The binder covered a broad surface of a nitroreductase family protein from Comamonadaceae: a partly hydrophobic helical face, an exposed strand edge, and neighbouring loops bearing lysines and arginines. All structures and binding outcomes described here were computed, not measured.

Target sequence: ELAQILSAAAHAPDHGQLVPWRFVLVPEASRTPLADVFAQALLERDPAATPEQAEQAREKAYRSPVLLLAVVDAERGDADIDLAERTVSAGCAVQNMLLMATAQGYGSALTSGKALKADSLRALFQLAPSELALCFVSIGTVLSRKAVRARPVASAYVSTLDASRGVVPGF

Starting design, a 66-residue minibinder: SSSLDPRGTFNESDFDEDDDDERVWELGISREELKKLVDSLMEAYGDDKESEFGKFVNLLAEALKQ

In silico complex, binder last:
């Protein structure tokens, strides 16, 4: 099942087989090193952080049975394909994995934040200078679900370019 | 290793909107909603097993049968 979830990323749209993204799984044995990085990253950006805050940061490494880091390369291959385009491809790859996990009956969560920019995180994951950590992906069996939140209707985020009126909300 | 088993559980409350240091991105589709979408896509693409999109739609449809 996990292999099918991971393989779903390969169906993402991409520029000429650039494959500007990759994923790093964090197995159970690696959660403590990751927790150490989360605490260190907190202290680097907030030297006044309390031990309780550092422990809360550490706990984030242990929340899910499946955890992986999404990474995008801003420069590899075709220099004319910029980071924005590469990130769109990476987002599609992640979404495909989330859809496959959902189809298999699993829940998921994406998380991001200030730790992704920390030098200690870059070192742990051996990110190349041109690489960026985009987000963590958590997957597992949800014991209970939160209340469903309202979603925007399409007219709230779709507009139409009108030849004389410019950008007009809706379609 | 076998320690990467999605059958293990987690609590959604551990991923509540939280502090300045972490942002949580919510998944926007349920399995039920996904099934309805895939059923519609299979009408158009169920016979397309050669394009990447057709392959993926068929893979999703198979997973949803469980």
């Amino acid at each position: 099942e996990l292999a099918q979830i991971l393989s779903a990323a390969a169906h993402a749209p991409d520029h000429g087989q650039l494959v500007p993204w990759r994923f790093v799984l964090v197995p159970e044995a690696s959660r403590t090193p990751l927790a150490d990085v989360f605490a260190q990253a907190l202290l680097e950006r907030d030297p006044a952080a309390t031990p309780e805050q550092a422990e809360q940061a550490r706990e984030k490494a242990y929340r899910s049975p499946v955890l992986l880091l999404a990474v995008v390369d801003a420069e590899r291959g075709d220099a004319d394909i910029d980071l924005a385009e590469r990130t769109v491809s990476a987002g599609c790859a992640v979404q495909n994995m989330l859809l496959m996990a959902t189809a298999q009956g699993y829940g998921s969560a994406l998380t991001s934040g200030k730790a992704l920019k920390a030098d200690s995180l870059r070192a742990l994951f051996q990110l190349a200078p041109s690489e960026l950590a985009l987000c963590f992906v958590s997957i597992g069996t949800v014991l209970s679900r939160k209340a469903v939140r309202a979603r925007p209707v399409a007219s709230a985020y779709v507009s139409t370019l009108d030849a004389s009126r410019g950008v007009v909300p809706g379609f | 290793s076998s320690s990467l088993d999605p059958r293990g559980t987690f609590n959604e409350s551990d991923f509540d909107e939280d502090d300045d240091d972490e942002r949580v991105w919510e998944l926007g589709i349920s399995r039920e909603e996904l099934k309805k979408l895939v059923d519609s896509l299979m009408e158009a693409y169920g016979d397309d097993k050669e394009s990447e999109f057709g392959k993926f739609v068929n893979l999703l449809a198979e997973a949803l049968k469980q």

The binder's long opening loop followed target Thr141 to Leu143, a short strand paired with target Leu110 and Ser112, and two helices lay near target His11 and Leu99. Each candidate was made from, and compared with, the working design, meaning the best so far.

The first candidate changed Asn11 to Met, Ser30 to Pro and Glu33 to Ala, and was predicted to bind worse. Met11 settled against target Leu143, but Ala33, in the first helix, lost the salt bridge to target Arg151. Although binder Glu26 took up that arginine, the exchange may not have compensated.

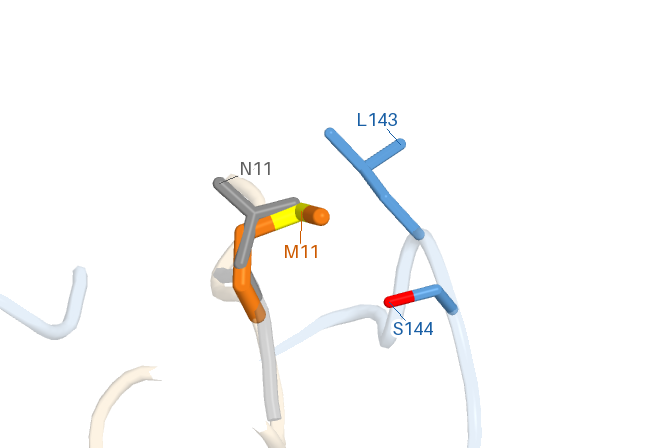
Asn11 to Met beside target Leu143 and Ser144, with the old side chain gray, the new one orange and target residues blue. Each close-up shows one of several predicted models, with close polar atoms joined by dashes; some don't hold up in repeat predictions, and the text doesn't count them.

Changing Arg23 to Tyr, Ser30 to Thr and Glu52 to Asp left predicted binding about the same. Tyr23 preserved the strand pairing and added contact with target Ser112 and Gly113. The shorter Asp52, in the second helix, lost a side-chain hydrogen bond to target His11, so gain and loss may have cancelled.

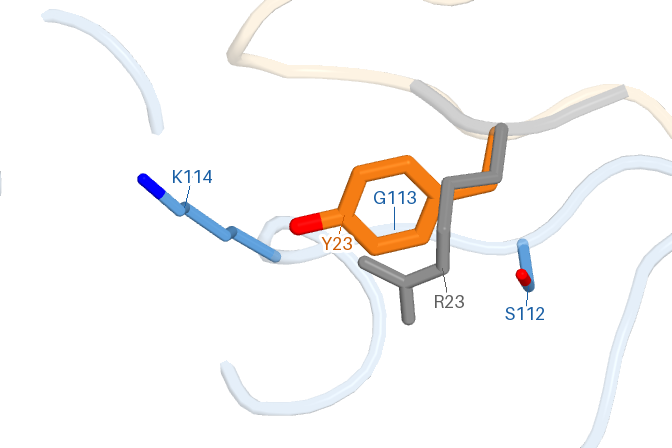
Arg23 to Tyr beside target Ser112, Gly113 and Lys114.

With Thr9 to Ser and Glu22 to Asp, the modelled interaction became far weaker, and the binder could not be placed reliably. Thr9 had touched target Thr141 and Leu143, while Glu22 had reached from the strand to form a salt bridge with target Arg63. Both replacements kept the functional group but removed a carbon, suggesting that bulk or reach mattered.

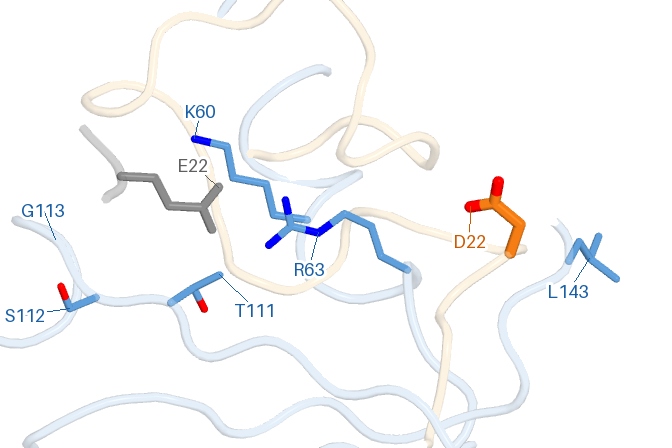
Glu22 to Asp, overlaid on the working design's pose, near target Lys60, Arg63 and Thr111.

Gly28 to Pro, Glu52 to Asp and Leu64 to Phe together made little difference in silico. Pro28 kept the loop's backbone hydrogen bond to target Arg151, and Phe64 met target Ala103 as leucine had. Asp52 largely withdrew from target His11 without evident net cost. The starting sequence remained the working design.

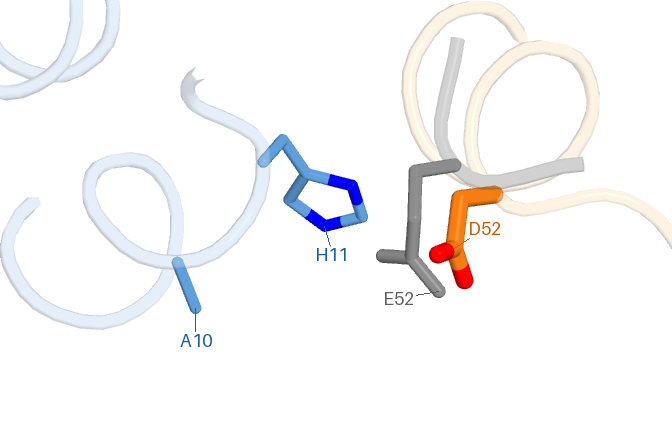
Glu52 to Asp near target Ala10 and His11.

A candidate carrying Glu12 to Leu and Leu59 to Glu was predicted to bind more tightly. In the opening loop, Leu12 gave up a salt bridge to target Arg145 but stayed against Val142 and gained a backbone hydrogen bond with target Ser144, which also bonded to binder Ser13. In the second helix, Glu59 hydrogen-bonded to target His11, where leucine had only made contact. Either site could explain the gain, and both replacements entered the working design.

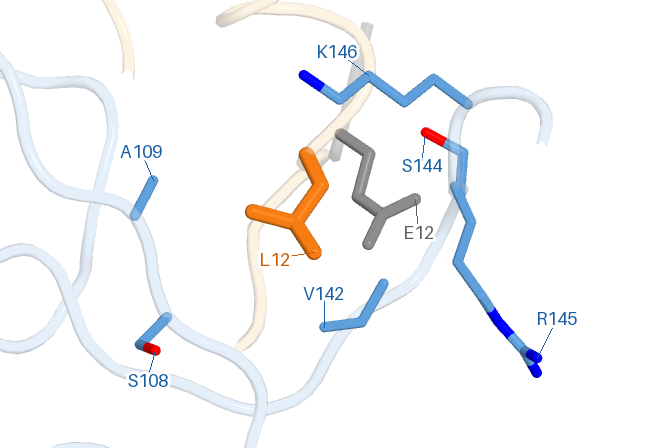
Glu12 to Leu among target Val142, Ser144, Arg145 and Lys146.

Combining Ser1 to Pro, Arg23 to Tyr and Glu52 to Tyr weakened the modelled interaction. Pro1 made no lasting contact, and Tyr23 again reached target Gly113. Tyr52 held target His11 only through its backbone, but a similar loss had been tolerated earlier, so the contacts offered no clear explanation.

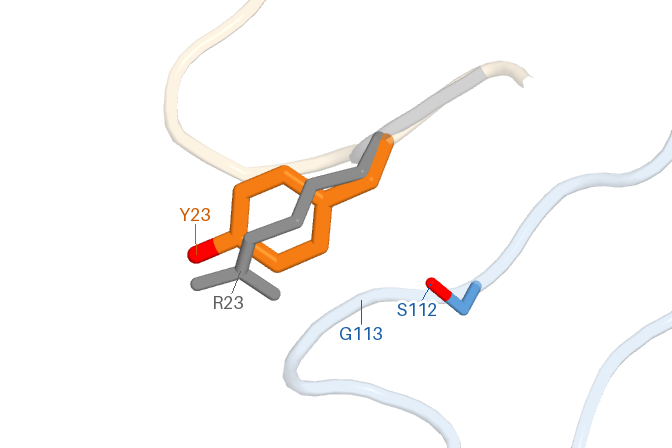
Arg23 to Tyr next to target Ser112 and Gly113.

The candidate with Val24 to Phe, Trp25 to Ile and Lys55 to Ile underperformed in silico. Phe24 gained contact with target Ala109, and Ile55 with target His11. Ile25, however, kept only its backbone bond to target Leu110, and binder Phe15 lost target Ala109 and Ser138. Remodelling the strand may have disturbed the packing around it.

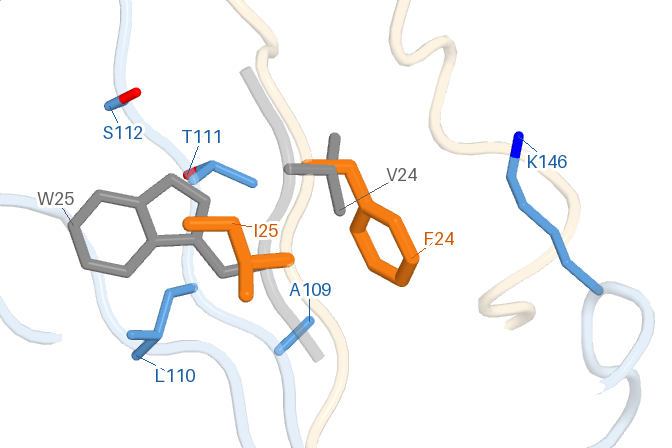
Val24 to Phe and Trp25 to Ile along target Ala109 to Ser112.

Changing Phe10 to Met, Val24 to Ser and Glu59 to Ile gave a candidate predicted to bind more weakly. Phe10 had occupied a pocket lined by target Ser64, Pro65, Gly107 and Ile139. Methionine reached much of that lining but lost target Val142, perhaps fitting less snugly than a rigid ring. Ser24 remained marginal, while Ile59 traded the hydrogen bond to target His11 for contact with target Met100.

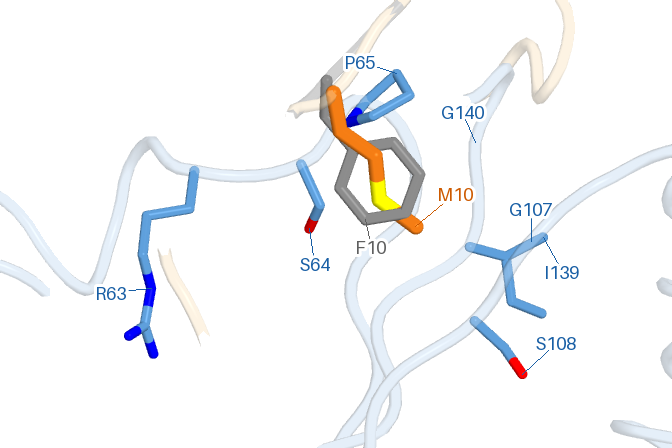
Phe10 to Met among target Ser64, Pro65, Gly107 and Ile139.

With Phe15 to Leu and Leu34 to His, the binder was predicted to bind far worse. The Phe15 ring had rested on target Arg63, Ala109, Thr111 and Ser138, and leucine lost all these contacts. His34 stayed on target Leu99, Thr102 and Ala103 and added a hydrogen bond, but brought a polar ring onto a largely nonpolar patch. Either change could have been costly.

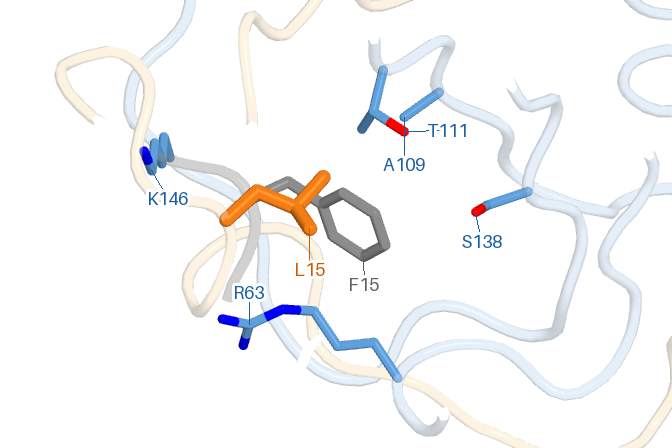
Phe15 to Leu near target Arg63, Ala109, Thr111, Ser138 and Lys146.

Asn11 to Tyr with Phe56 to Lys made the modelled interaction much weaker, leaving no trustworthy arrangement of the complex. Asn11 had hydrogen-bonded to target Ser144, and Phe56 had projected from the second helix against target Ala8, His11, Asn96 and Leu99. Burying a charge there was a plausible penalty, though inseparable from the loop replacement.

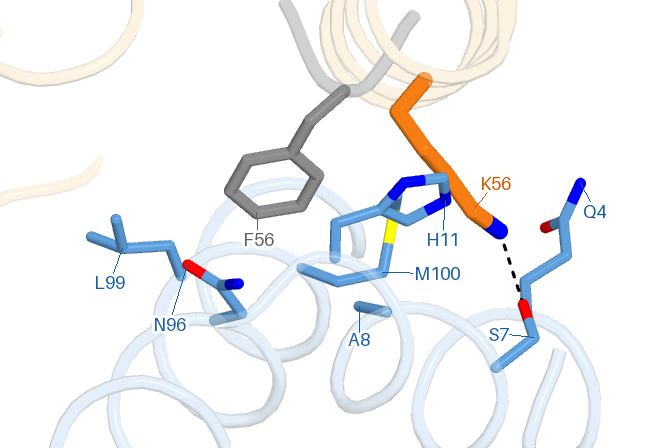
Phe56 to Lys facing target Ala8, His11, Asn96 and Leu99.

Another candidate, with Phe10 to Tyr, Phe56 to Met and Glu59 to Asp, was predicted to bind worse. Tyr10 remained in the pocket and hydrogen-bonded to the backbone of target Gly107. Met56 lost target Leu99, however, and the shorter Asp59 no longer bonded to target His11. The new bond apparently could not offset these losses or the cost of burying a hydroxyl.

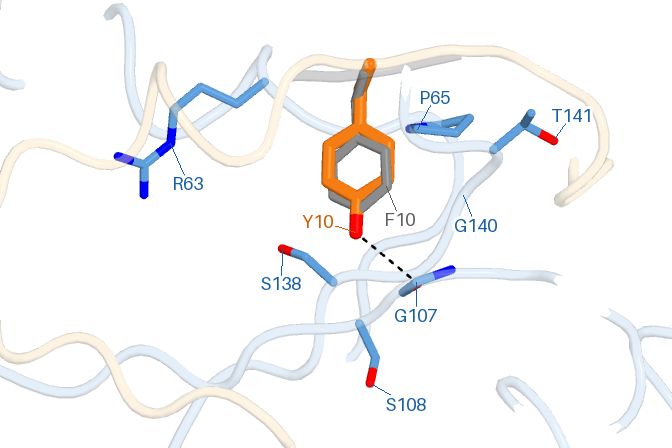
Phe10 to Tyr among target Arg63, Pro65, Gly107 and Thr141.

Changing Leu4 to Phe, Phe15 to Trp and Glu52 to Trp produced a candidate that underperformed in silico. Phe4 added contact with target Leu2 and Trp15 with target Ser64, while Trp52 leaned on target His11 without a side-chain hydrogen bond. Binder Asp21 lost its backbone bond to target Lys114, hinting that the added bulk shifted the loop.

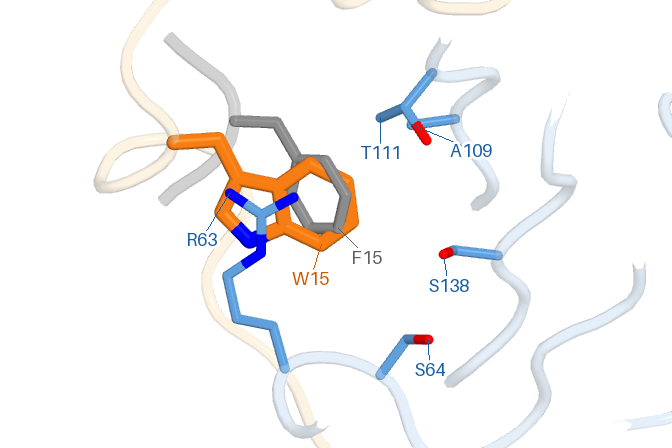
Phe15 to Trp beside target Arg63, Ser64, Ala109, Thr111 and Ser138.

With Arg23 to Tyr, Glu26 to Phe and Phe56 to Leu, the modelled interaction grew stronger. Glu26, just beyond the strand, had only grazed the target, whereas Phe26 lay against target Ala109 and Lys146. Tyr23 covered target Ser112 and Gly113, and the smaller Leu56 retained target His11 and Asn96. Since Tyr23 had appeared before without a net gain, the new packing by Phe26 was a plausible but unproven explanation. All three replacements were carried forward.

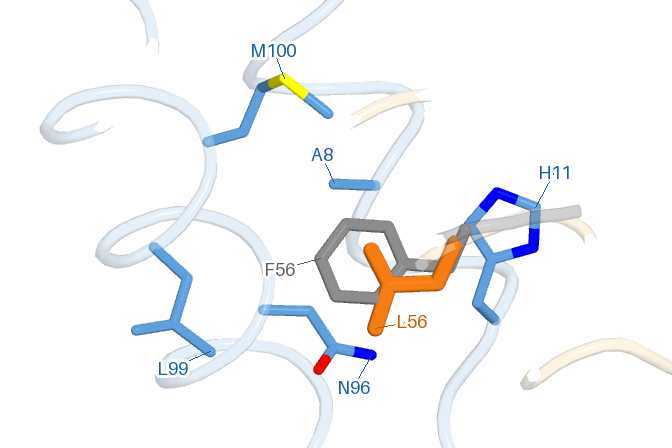
Phe56 to Leu facing target Ala8, His11, Asn96 and Leu99.

The combination of Phe10 to Asn, Asp21 to Glu and Ala63 to Asp was predicted to bind far more weakly, and its position on the target was uncertain. Each replacement had a possible cost. Asn10 removed the pocket-filling ring, Glu21 lengthened a side chain already salt-bridged to target Arg45 and Lys114, and Asp63 put a charge where alanine had met target Ala103.

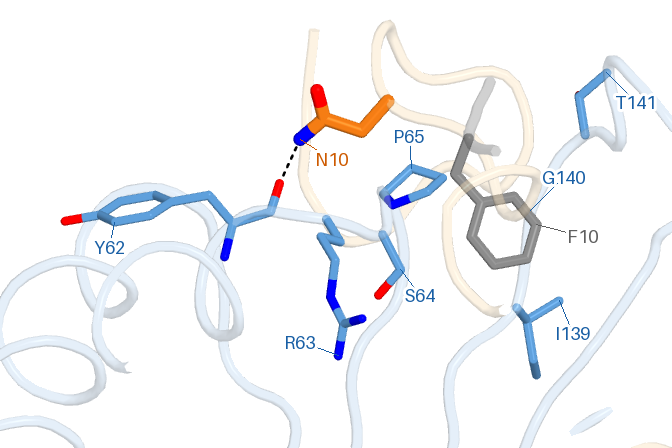
Phe10 to Asn near target Ser64, Pro65, Ile139 and Gly140.

Leu34 to Met with Glu52 to Arg underperformed the working design in silico. Met34 kept the same neighbours, target Leu99, Thr102 and Ala103, though its greater flexibility may have been a cost. Arg52 exchanged the hydrogen bond to target His11 for one to the backbone of target Ala12, possibly a poorer arrangement.

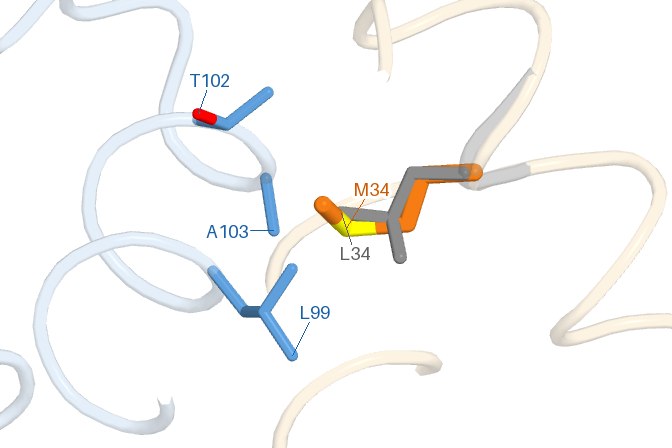
Leu34 to Met against target Leu99, Thr102 and Ala103.

A candidate with Asp20 to Glu, Trp25 to Leu and Leu64 to Phe was predicted to bind better. Glu20 still only brushed target Lys114, and Phe64 stayed on target Ala103. Binder Leu25 lost contact with target Ser112 but, unlike the earlier isoleucine, kept both packing and backbone pairing with target Leu110. These contacts did not explain the gain, although binder Arg31 may have helped by newly bonding to the backbone of target Thr102 and touching target Gly105. All three replacements were kept.

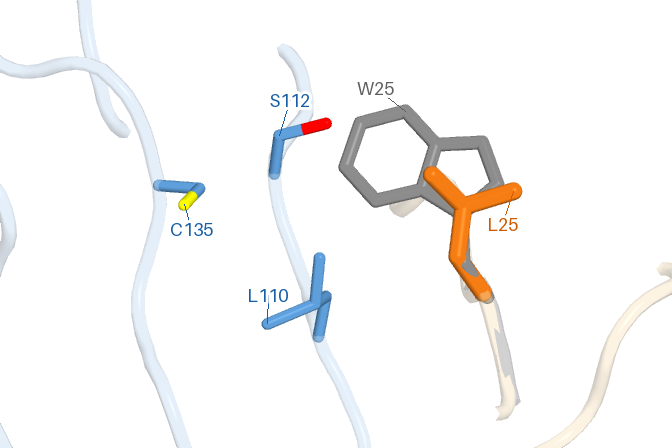
Trp25 to Leu near target Leu110, Ser112 and Cys135.

This candidate was the best overall and was predicted to bind far better than the start, with a confidently modelled interface. It carried Glu12 to Leu, Asp20 to Glu, Arg23 to Tyr, Trp25 to Leu, Glu26 to Phe, Phe56 to Leu, Leu59 to Glu and Leu64 to Phe.

Final design: SSSLDPRGTFNLSDFDEDDEDEYVLFLGISREELKKLVDSLMEAYGDDKESEFGKLVNELAEAFKQ

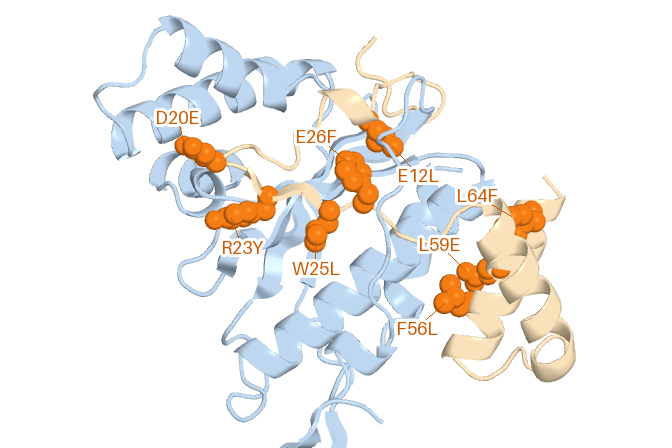
The final complex, with the target pale blue, the binder pale orange and side chains that differ from the start as orange spheres.

Because replacements always came in groups, preferences at single positions remained inferences. The predictions favoured a binder whose backbone paired with target Leu110, Ser112, Thr141 and Leu143, anchored by its own Phe10 and Phe15. On the binder, they favoured leucine at positions 12, 25, 34 and 56 and an aromatic ring at 26 for packing. They also favoured acids of suitable reach: Asp21 for target Arg45 and Lys114, Glu22 for target Arg63, and Glu59 for target His11. The changes to avoid, by these predictions, were swapping either anchoring phenylalanine, shortening Glu22 or Glu59, and placing polar or charged groups at binder positions 34, 56 and 63, against the target's helical face.